Client: The target is a 4Fe-4S ferredoxin-type domain-containing protein from Clostridia.

Target sequence: MVIIDNNYCKGCFLCMHYCPKKIIDKSTNINGKGYAVPYIANPEECSNCKTCELICPELAITVEEGDN

Starting antibody Fv: VH: QVQLVQSGAEVKKPGASVKVSCKASGYNLYDYFIHWVRQAPGQGLEWMGTIIIYADYINYAQKFQGRVSMTRDTSTSTVYMELSSLRYEDTAVYYCAREDGIDFYSSSKSSIIGLSYWGQGTLVTVSS VL: QSVLTQPASVSGSPGQSITISCTGTSSDVGYFYFVSWYQQHPGKAPKLMIYEESNRASGVSSRFSGSKSGNTASLTISGLQAEDEADYYCFSLLGGFQQVFGGGTKLTVL

Predicted structure:
Amino acid sequence: MVIIDNNYCKGCFLCMHYCPKKIIDKSTNINGKGYAVPYIANPEECSNCKTCELICPELAITVEEGDN
Amino acid sequence: QVQLVQSGAEVKKPGASVKVSCKASGYNLYDYFIHWVRQAPGQGLEWMGTIIIYADYINYAQKFQGRVSMTRDTSTSTVYMELSSLRYEDTAVYYCAREDGIDFYSSSKSSIIGLSYWGQGTLVTVSS
Amino acid sequence: QSVLTQPASVSGSPGQSITISCTGTSSDVGYFYFVSWYQQHPGKAPKLMIYEESNRASGVSSRFSGSKSGNTASLTISGLQAEDEADYYCFSLLGGFQQVFGGGTKLTVL
Repeated sequence: MVIIDNNYCKGCFLCMHYCPKKIIDKSTNINGKGYAVPYIANPEECSNCKTCELICPELAITVEEGDN
Repeated sequence: QVQLVQSGAEVKKPGASVKVSCKASGYNLYDYFIHWVRQAPGQGLEWMGTIIIYADYINYAQKFQGRVSMTRDTSTSTVYMELSSLRYEDTAVYYCAREDGIDFYSSSKSSIIGLSYWGQGTLVTVSS
Repeated sequence: QSVLTQPASVSGSPGQSITISCTGTSSDVGYFYFVSWYQQHPGKAPKLMIYEESNRASGVSSRFSGSKSGNTASLTISGLQAEDEADYYCFSLLGGFQQVFGGGTKLTVL
């Protein structure tokens, strides 16, 4: 499960760019700092590779290996 | 054609600052990443940081944090790298390079994750 | 120094094949993905040869190929030619959007 803390996000979209399954999209939401933020469009297709967690320079993303 | 044209060579004294420009043409600067990479004489390539134009976001290499500043001027299609508190070991050729970013304006696009286009390099010499 | 280790030099004769390795010093860092390879002739800017481990950049000869296994990426050049004599660098993405070049490998064609 991919958890994005929108409060830390600065809208760089590196997670979207580097997602090998291309399941991260730009949301219509703007966080309290004025940044557009990502969301997980197709969470069922996630391979749990943790690229998005590891790449995020703001440490805004956590990938938890959960069954649901 | 995609081109990155950099400003000319500079000679600086220790403790000064240098600002190198990189003018992009043949594409929309906004949609891409610009990396800065340097190479000291006889040495390897060293990544300095990346400016993500569309996100107004800059990620600096840890080594240069606090001494480097990267800026953009989208009206002139130009990015800048400024290095302050110069030392002799900062003598190097400084390159800008483009990486494909997320194309928010196109219906679909295959991104290349790699530094596809490079500027010609800017020699900065630090000497007293 | 660099978390990506390359041999300092390799050599081969015209027509031979050679392989340049790029090995991470940490399994969590040095073999992440999106490894790319750059060729640099003296006095010139680097040129992208291979991206995303195994894809040839536009206009790059099929004599160049890339692969990755575990924490080691490899650039292989077959049918060596004199113009292949250059410096070669691997480049990889690290955590926190930090990035690193390998130390570089000088290829000599004898």

Where does the antibody sit?

Consultant: On a patch of helices and loops that includes C12, L14, H17, Y18, P20, I55 and P57. Target residues take no prefix, while H: and L: mark the antibody's heavy and light chains, each numbered sequentially. The structures are computed, so every binding effect is a prediction rather than a measurement.

Client: What happens with H:Y54L and H:Y57P?

Consultant: In CDR-H2, H:Y54 hydrogen-bonds to the C12 backbone and H:Y57 rests against P57. The mutant ranks lower, so the starting design remains the baseline. Its placement is too uncertain to assign contacts. Leucine cannot make that side-chain bond and proline may distort the loop, so either could be responsible.

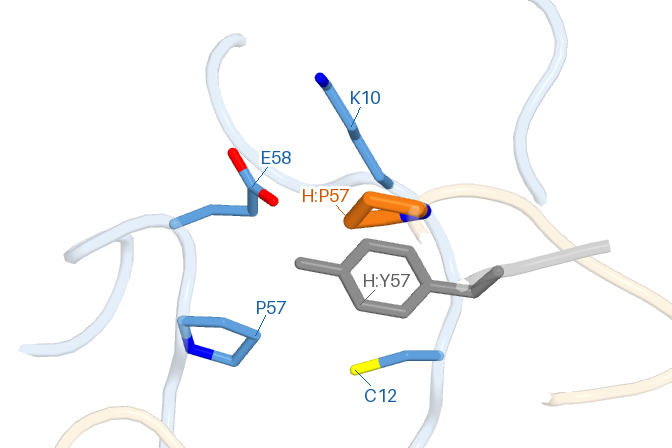
H:Y57P overlaid on the starting pose near K10, C12, P57 and E58, with the old side chain gray, the new one orange and target residues blue. Dashes in these pictures mark polar contacts in a single prediction; a bond that most other predictions lack is treated as absent in the text.

Client: What about L:Y31R, L:Y33P and L:F34Y in CDR-L1?

Consultant: L:Y31 has no consistent contact, L:Y33 meets P20, and L:F34 meets Y18. The predicted effect is positive, and all three enter the baseline. L:R31 reaches L54 and hydrogen-bonds to the C49 backbone, L:P33 keeps P20, and L:Y34 adds a bond to the Y18 backbone. Elsewhere, H:E99 gains a bond to H17. The added hydrogen bonding plausibly helps, though no single mutation can be credited.

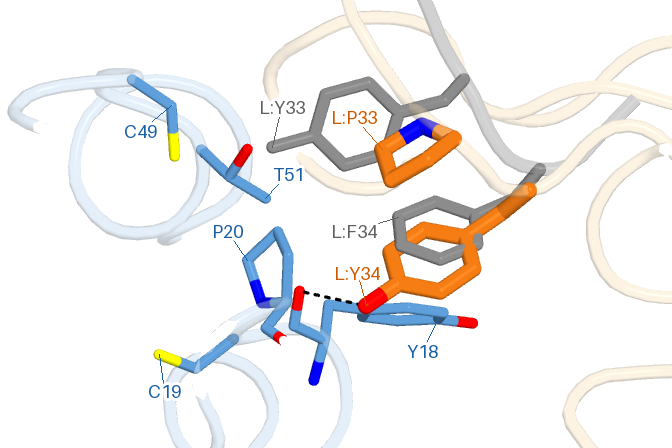
L:F34Y and L:Y33P with Y18, C19, P20, C49 and T51.

Client: And L:G95I with L:G96L in CDR-L3?

Consultant: L:G95 grazes L54, and L:G96 shares a backbone-to-backbone hydrogen bond with it. This mutant is a better predicted binder and becomes the baseline. The bond survives, while L:I95 packs against L54 and L:L96 against L59. The new side chains probably cover hydrophobic surface that glycine leaves exposed.

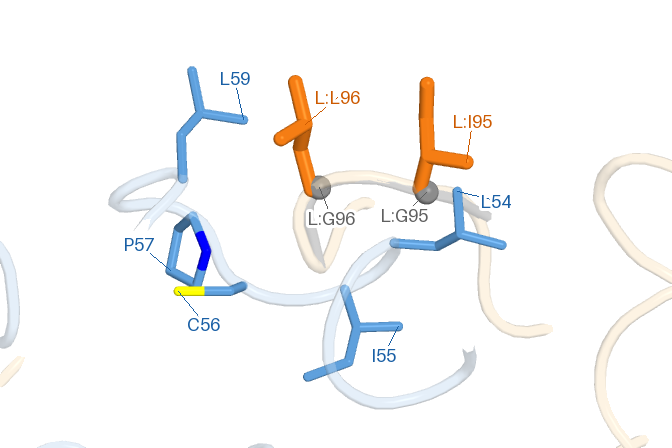
L:G96L and L:G95I with L54, I55, P57 and L59.

Client: How do H:I52P, H:I102S and L:Y34R fare?

Consultant: H:I52 in CDR-H2 touches L14, H:I102 in CDR-H3 covers F13, M16 and H17, and L:Y34 holds Y18. The mutant ranks far lower and is dropped. H:P52 only brushes L14, H:S102 K22, and L:R34 Y18 and P20. H:Y54 also loses its C12 bond. Stripping nonpolar packing from several places at once is the likely cost.

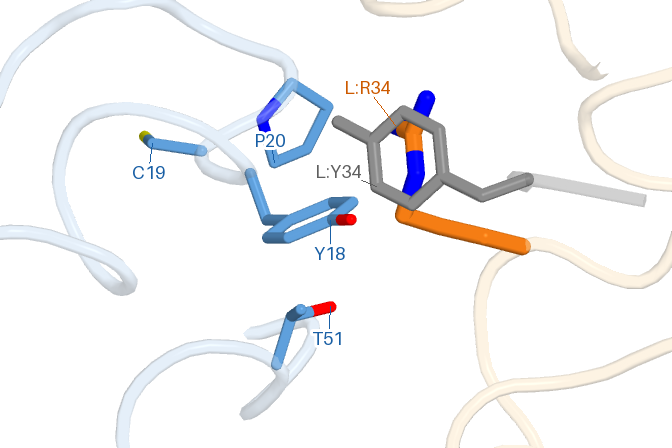
L:Y34R with Y18, C19, P20 and T51.

Client: What do H:I102F, L:L93W and L:I95Q do?

Consultant: H:I102 lies against F13, M16 and H17; in CDR-L3, L:L93 meets Y18 and I55, and L:I95 meets L54. The combination is predicted to be deleterious, so the baseline stands. H:F102 loses F13, L:W93 trades Y18 for T51 and L54, and L:Q95 still touches L54. L:R31 and L:F32 lose packing on L54 and T51 respectively, suggesting that tryptophan crowds its neighbours.

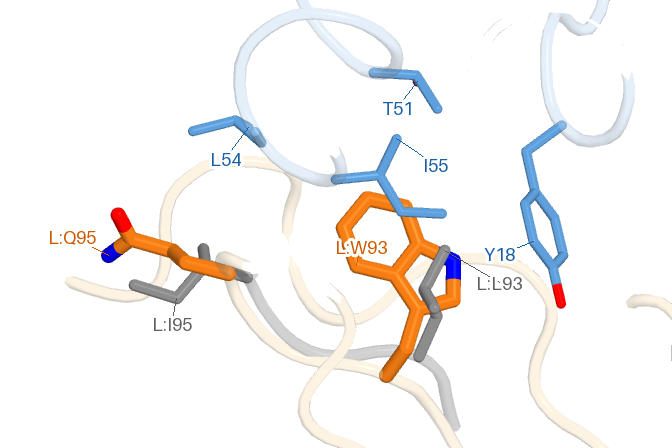
L:L93W and L:I95Q with Y18, T51, L54 and I55.

Client: What about H:Y57F with L:L94N?

Consultant: H:Y57 now contacts K10, C12, P57 and E58, hydrogen-bonding to E58, while L:L94 in CDR-L3 skims I55. The mutant is inferior by the score and is set aside. H:F57 keeps only C12 and P57, and L:N94 remains marginal. Losing the hydroxyl that bonds to E58 is a plausible cause, although the asparagine may contribute.

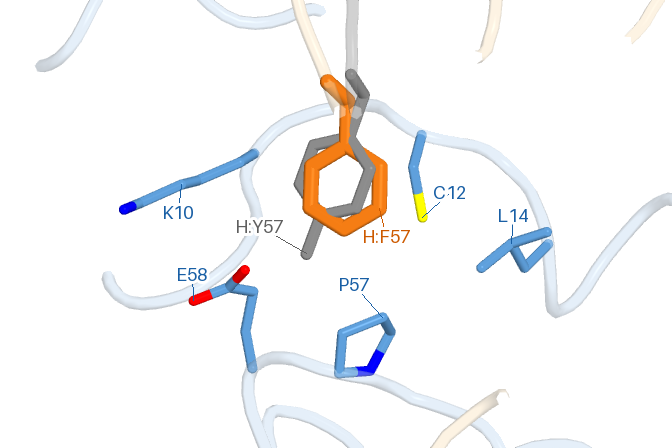
H:Y57F with K10, C12, L14, P57 and E58.

Client: And H:Y57H with L:R31P?

Consultant: H:Y57 spans that same patch, and L:R31 engages L54 and the C49 backbone. The predicted effect is negative; neither mutation is kept. H:H57 retains only C12, and L:P31 hardly reaches L54, with no bond to C49. Both replacements seem too short to preserve the original contacts.

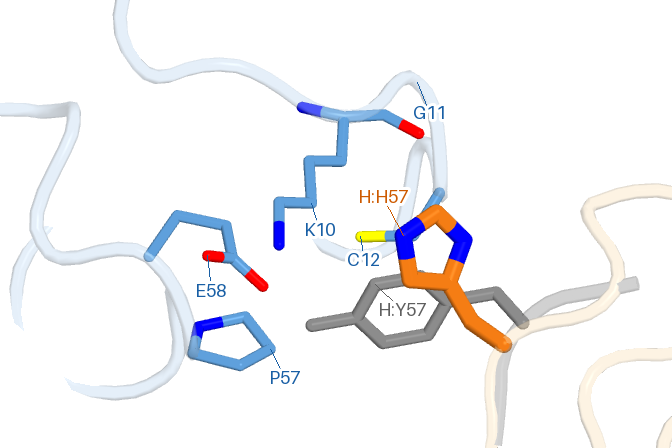
H:Y57H with K10, G11, C12, P57 and E58.

Client: How about L:R31L and L:L93M?

Consultant: L:R31 bonds to C49 and leans on L54, while L:L93 touches Y18 and I55. This is a poorer predicted binder, leaving the baseline unchanged. Both replacements keep the packing partners, but the C49 bond disappears and L:F32 loses T51 and L54. Hydrophobic character alone apparently does not preserve the local fit.

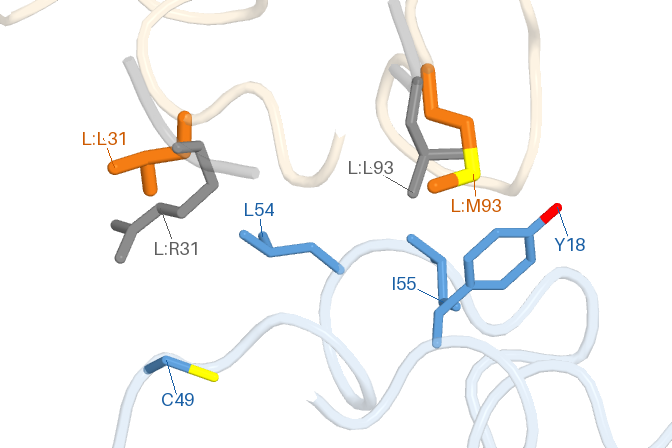
L:L93M and L:R31L with Y18, C49, L54 and I55.

Client: What follows from H:N59V and H:E99Y?

Consultant: H:N59 in CDR-H2 scarcely meets P57, and H:E99 in CDR-H3 hydrogen-bonds to H17. The mutant ranks higher and is the new baseline. H:V59 packs against P57, and H:Y99 bonds to Y18. H:Y54 gains a bond to H17 and H:I112 settles onto H17 and Y18, while some packing on F13 and M16 goes. Valine plausibly suits the nonpolar proline ring, but the wider rearrangement may matter too.

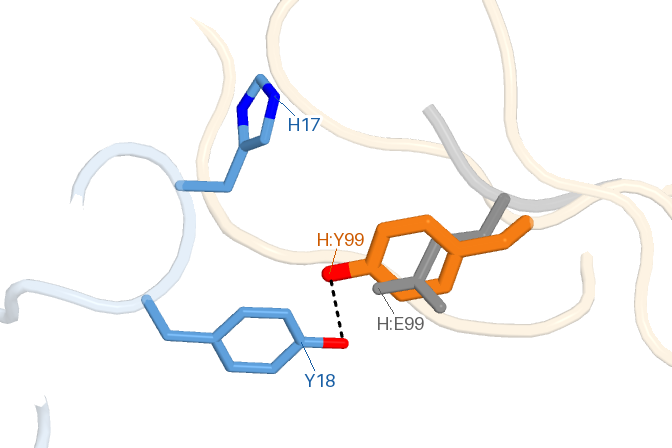
H:E99Y with H17 and Y18.

Client: What about H:I112Q and L:R31K?

Consultant: H:I112 in CDR-H3 covers H17 and Y18; L:R31 now simply packs against L54. The pair is predicted to be neutral, and the baseline stays. H:Q112 keeps Y18 and bonds to the H17 backbone, L:K31 keeps L54, and L:P33 loses P20. Lysine offers a long aliphatic stem much as arginine does, and the other changes may cancel out.

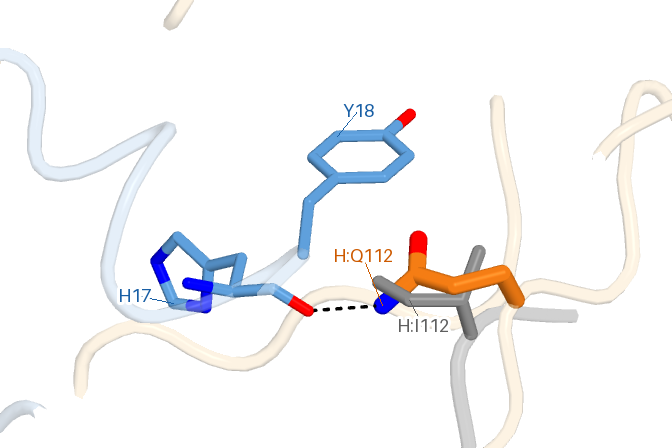
H:I112Q with H17 and Y18.

Client: And H:Y54T, H:V59Y and H:Y99I together?

Consultant: H:Y54 bonds to H17 and the C12 backbone, H:V59 touches P57, and H:Y99 bonds to Y18. The predicted effect is strongly negative, so none is retained. The pose shifts: H:T54 has no stable contact, H:Y59 meets L14 and P57, and H:I99 grazes Y18. H:I52 loses L14, and H:Y57 loses P57 and its E58 bond. Threonine's short reach and the extra bulk at H:59 could both unseat CDR-H2.

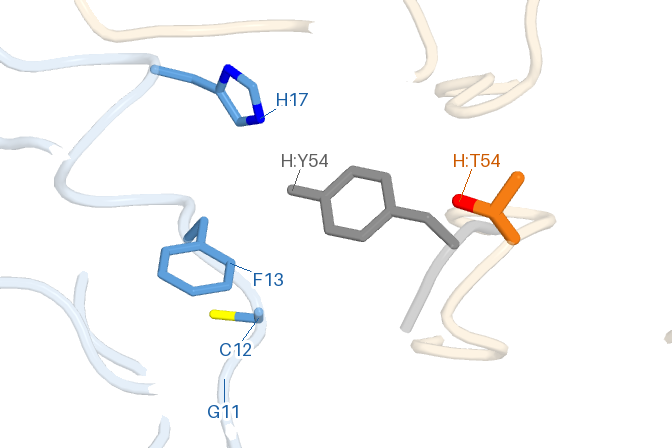
H:Y54T with G11, C12, F13 and H17.

Client: What does H:Y99V do alone?

Consultant: It removes the tyrosine that hydrogen-bonds to Y18. The mutant is superior by the score and becomes the baseline. H:V99 makes no consistent target contact, so the contacts do not explain the gain. A compact side chain might fit the base of the loop better; in any case, that bond appears dispensable.

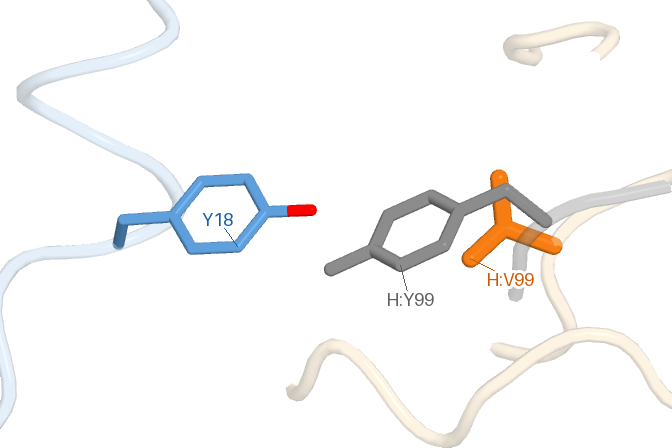
H:Y99V beside Y18.

Client: What if H:V59N and L:L96G restore the starting residues there?

Consultant: H:V59 rests on P57, and L:L96 touches L59 while its backbone bonds to L54. The result is a far poorer predicted binder, so valine and leucine stay. L:G96 keeps the backbone bond, but both packing contacts vanish, and H:Y57 loses K10 and E58. This suggests the hydrophobic pair supports the surrounding interface, though their shares cannot be separated.

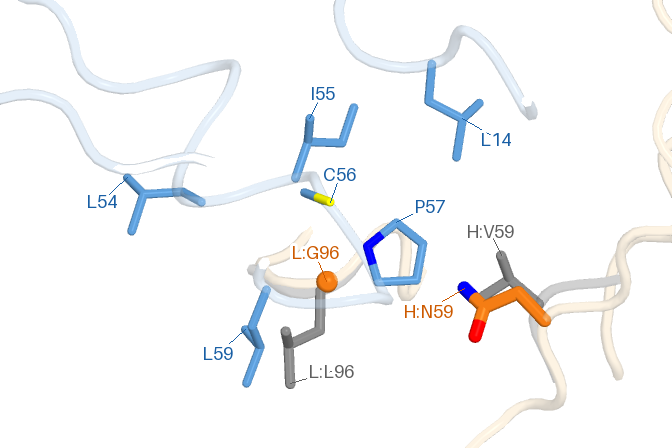
L:L96G and H:V59N with L14, L54, P57 and L59.

Client: How do H:S106K, L:F32L and L:P33R compare?

Consultant: H:S106 in CDR-H3 brushes K26. In CDR-L1, L:F32 covers T51, L54 and I55, and L:P33 meets P20. The mutant is predicted to be strongly deleterious and is discarded. No reliable pose emerges, so explanations are tentative: lost aromatic packing, a looser loop, or repulsion between the new lysine and K26.

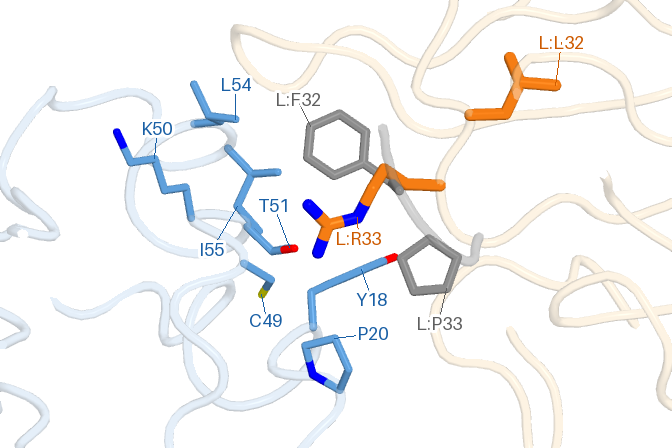
L:P33R and L:F32L overlaid on the baseline pose near Y18, P20, T51, L54 and I55.

Client: And H:I52F with L:R31G?

Consultant: H:I52 contacts L14, and L:R31 contacts L54. The mutant ranks far lower, and the baseline holds. H:F52 keeps L14 and adds C12, while L:G31 loses steady contact. Glycine may loosen CDR-L1, or phenylalanine may strain the fit despite its added contact.

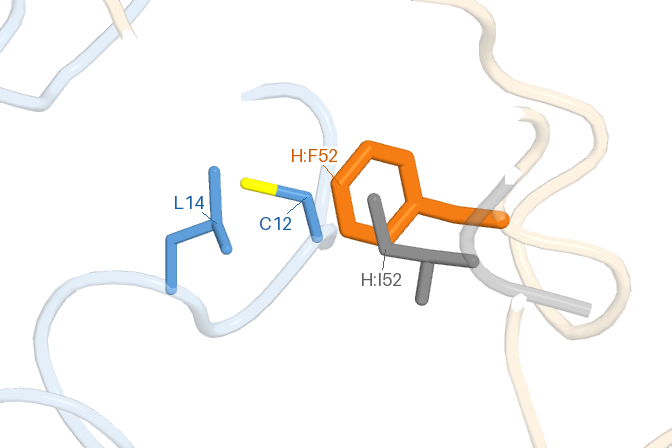
H:I52F with C12 and L14.

Client: Which design comes out best overall?

Consultant: The baseline carrying H:N59V, H:E99V, L:Y31R, L:Y33P, L:F34Y, L:G95I and L:G96L. It ranks far higher than the start, and its interface is confidently predicted.

Final sequence: VH: QVQLVQSGAEVKKPGASVKVSCKASGYNLYDYFIHWVRQAPGQGLEWMGTIIIYADYIVYAQKFQGRVSMTRDTSTSTVYMELSSLRYEDTAVYYCARVDGIDFYSSSKSSIIGLSYWGQGTLVTVSS VL: QSVLTQPASVSGSPGQSITISCTGTSSDVGRFPYVSWYQQHPGKAPKLMIYEESNRASGVSSRFSGSKSGNTASLTISGLQAEDEADYYCFSLLILFQQVFGGGTKLTVL

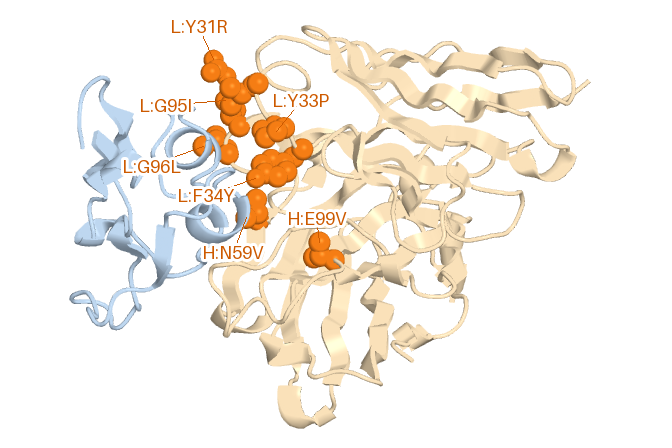
The whole final complex, with the target pale blue, the binder pale orange and side chains that differ from the start as orange spheres.

Client: What does this target want from a binder?

Consultant: The predictions favor hydrophobic coverage combined with tyrosines that both pack and hydrogen-bond. Those tyrosines are H:Y54 at C12 and H17, H:Y57 at P57 and E58, and L:Y34 at Y18. Aliphatic side chains suit H:52 against L14, H:59 against P57, and L:93, L:95 and L:96 across Y18, L54, I55 and L59. H:F33, L:F32 and L:F97 supply aromatic packing, L:P33 meets P20, and H:S108, H:K109 and H:S110 add polar contacts around K22 and D25.

A long arginine or lysine appears to suit L:31, H:112 seems to tolerate glutamine as well as isoleucine, and valine is favored over tyrosine at H:99. Although most mutations come in groups, the predictions argue against replacing the CDR-H2 contact tyrosines, trimming hydrophobic contacts to glycine or small polar residues, or adding aromatic bulk at H:52, H:59 or L:93.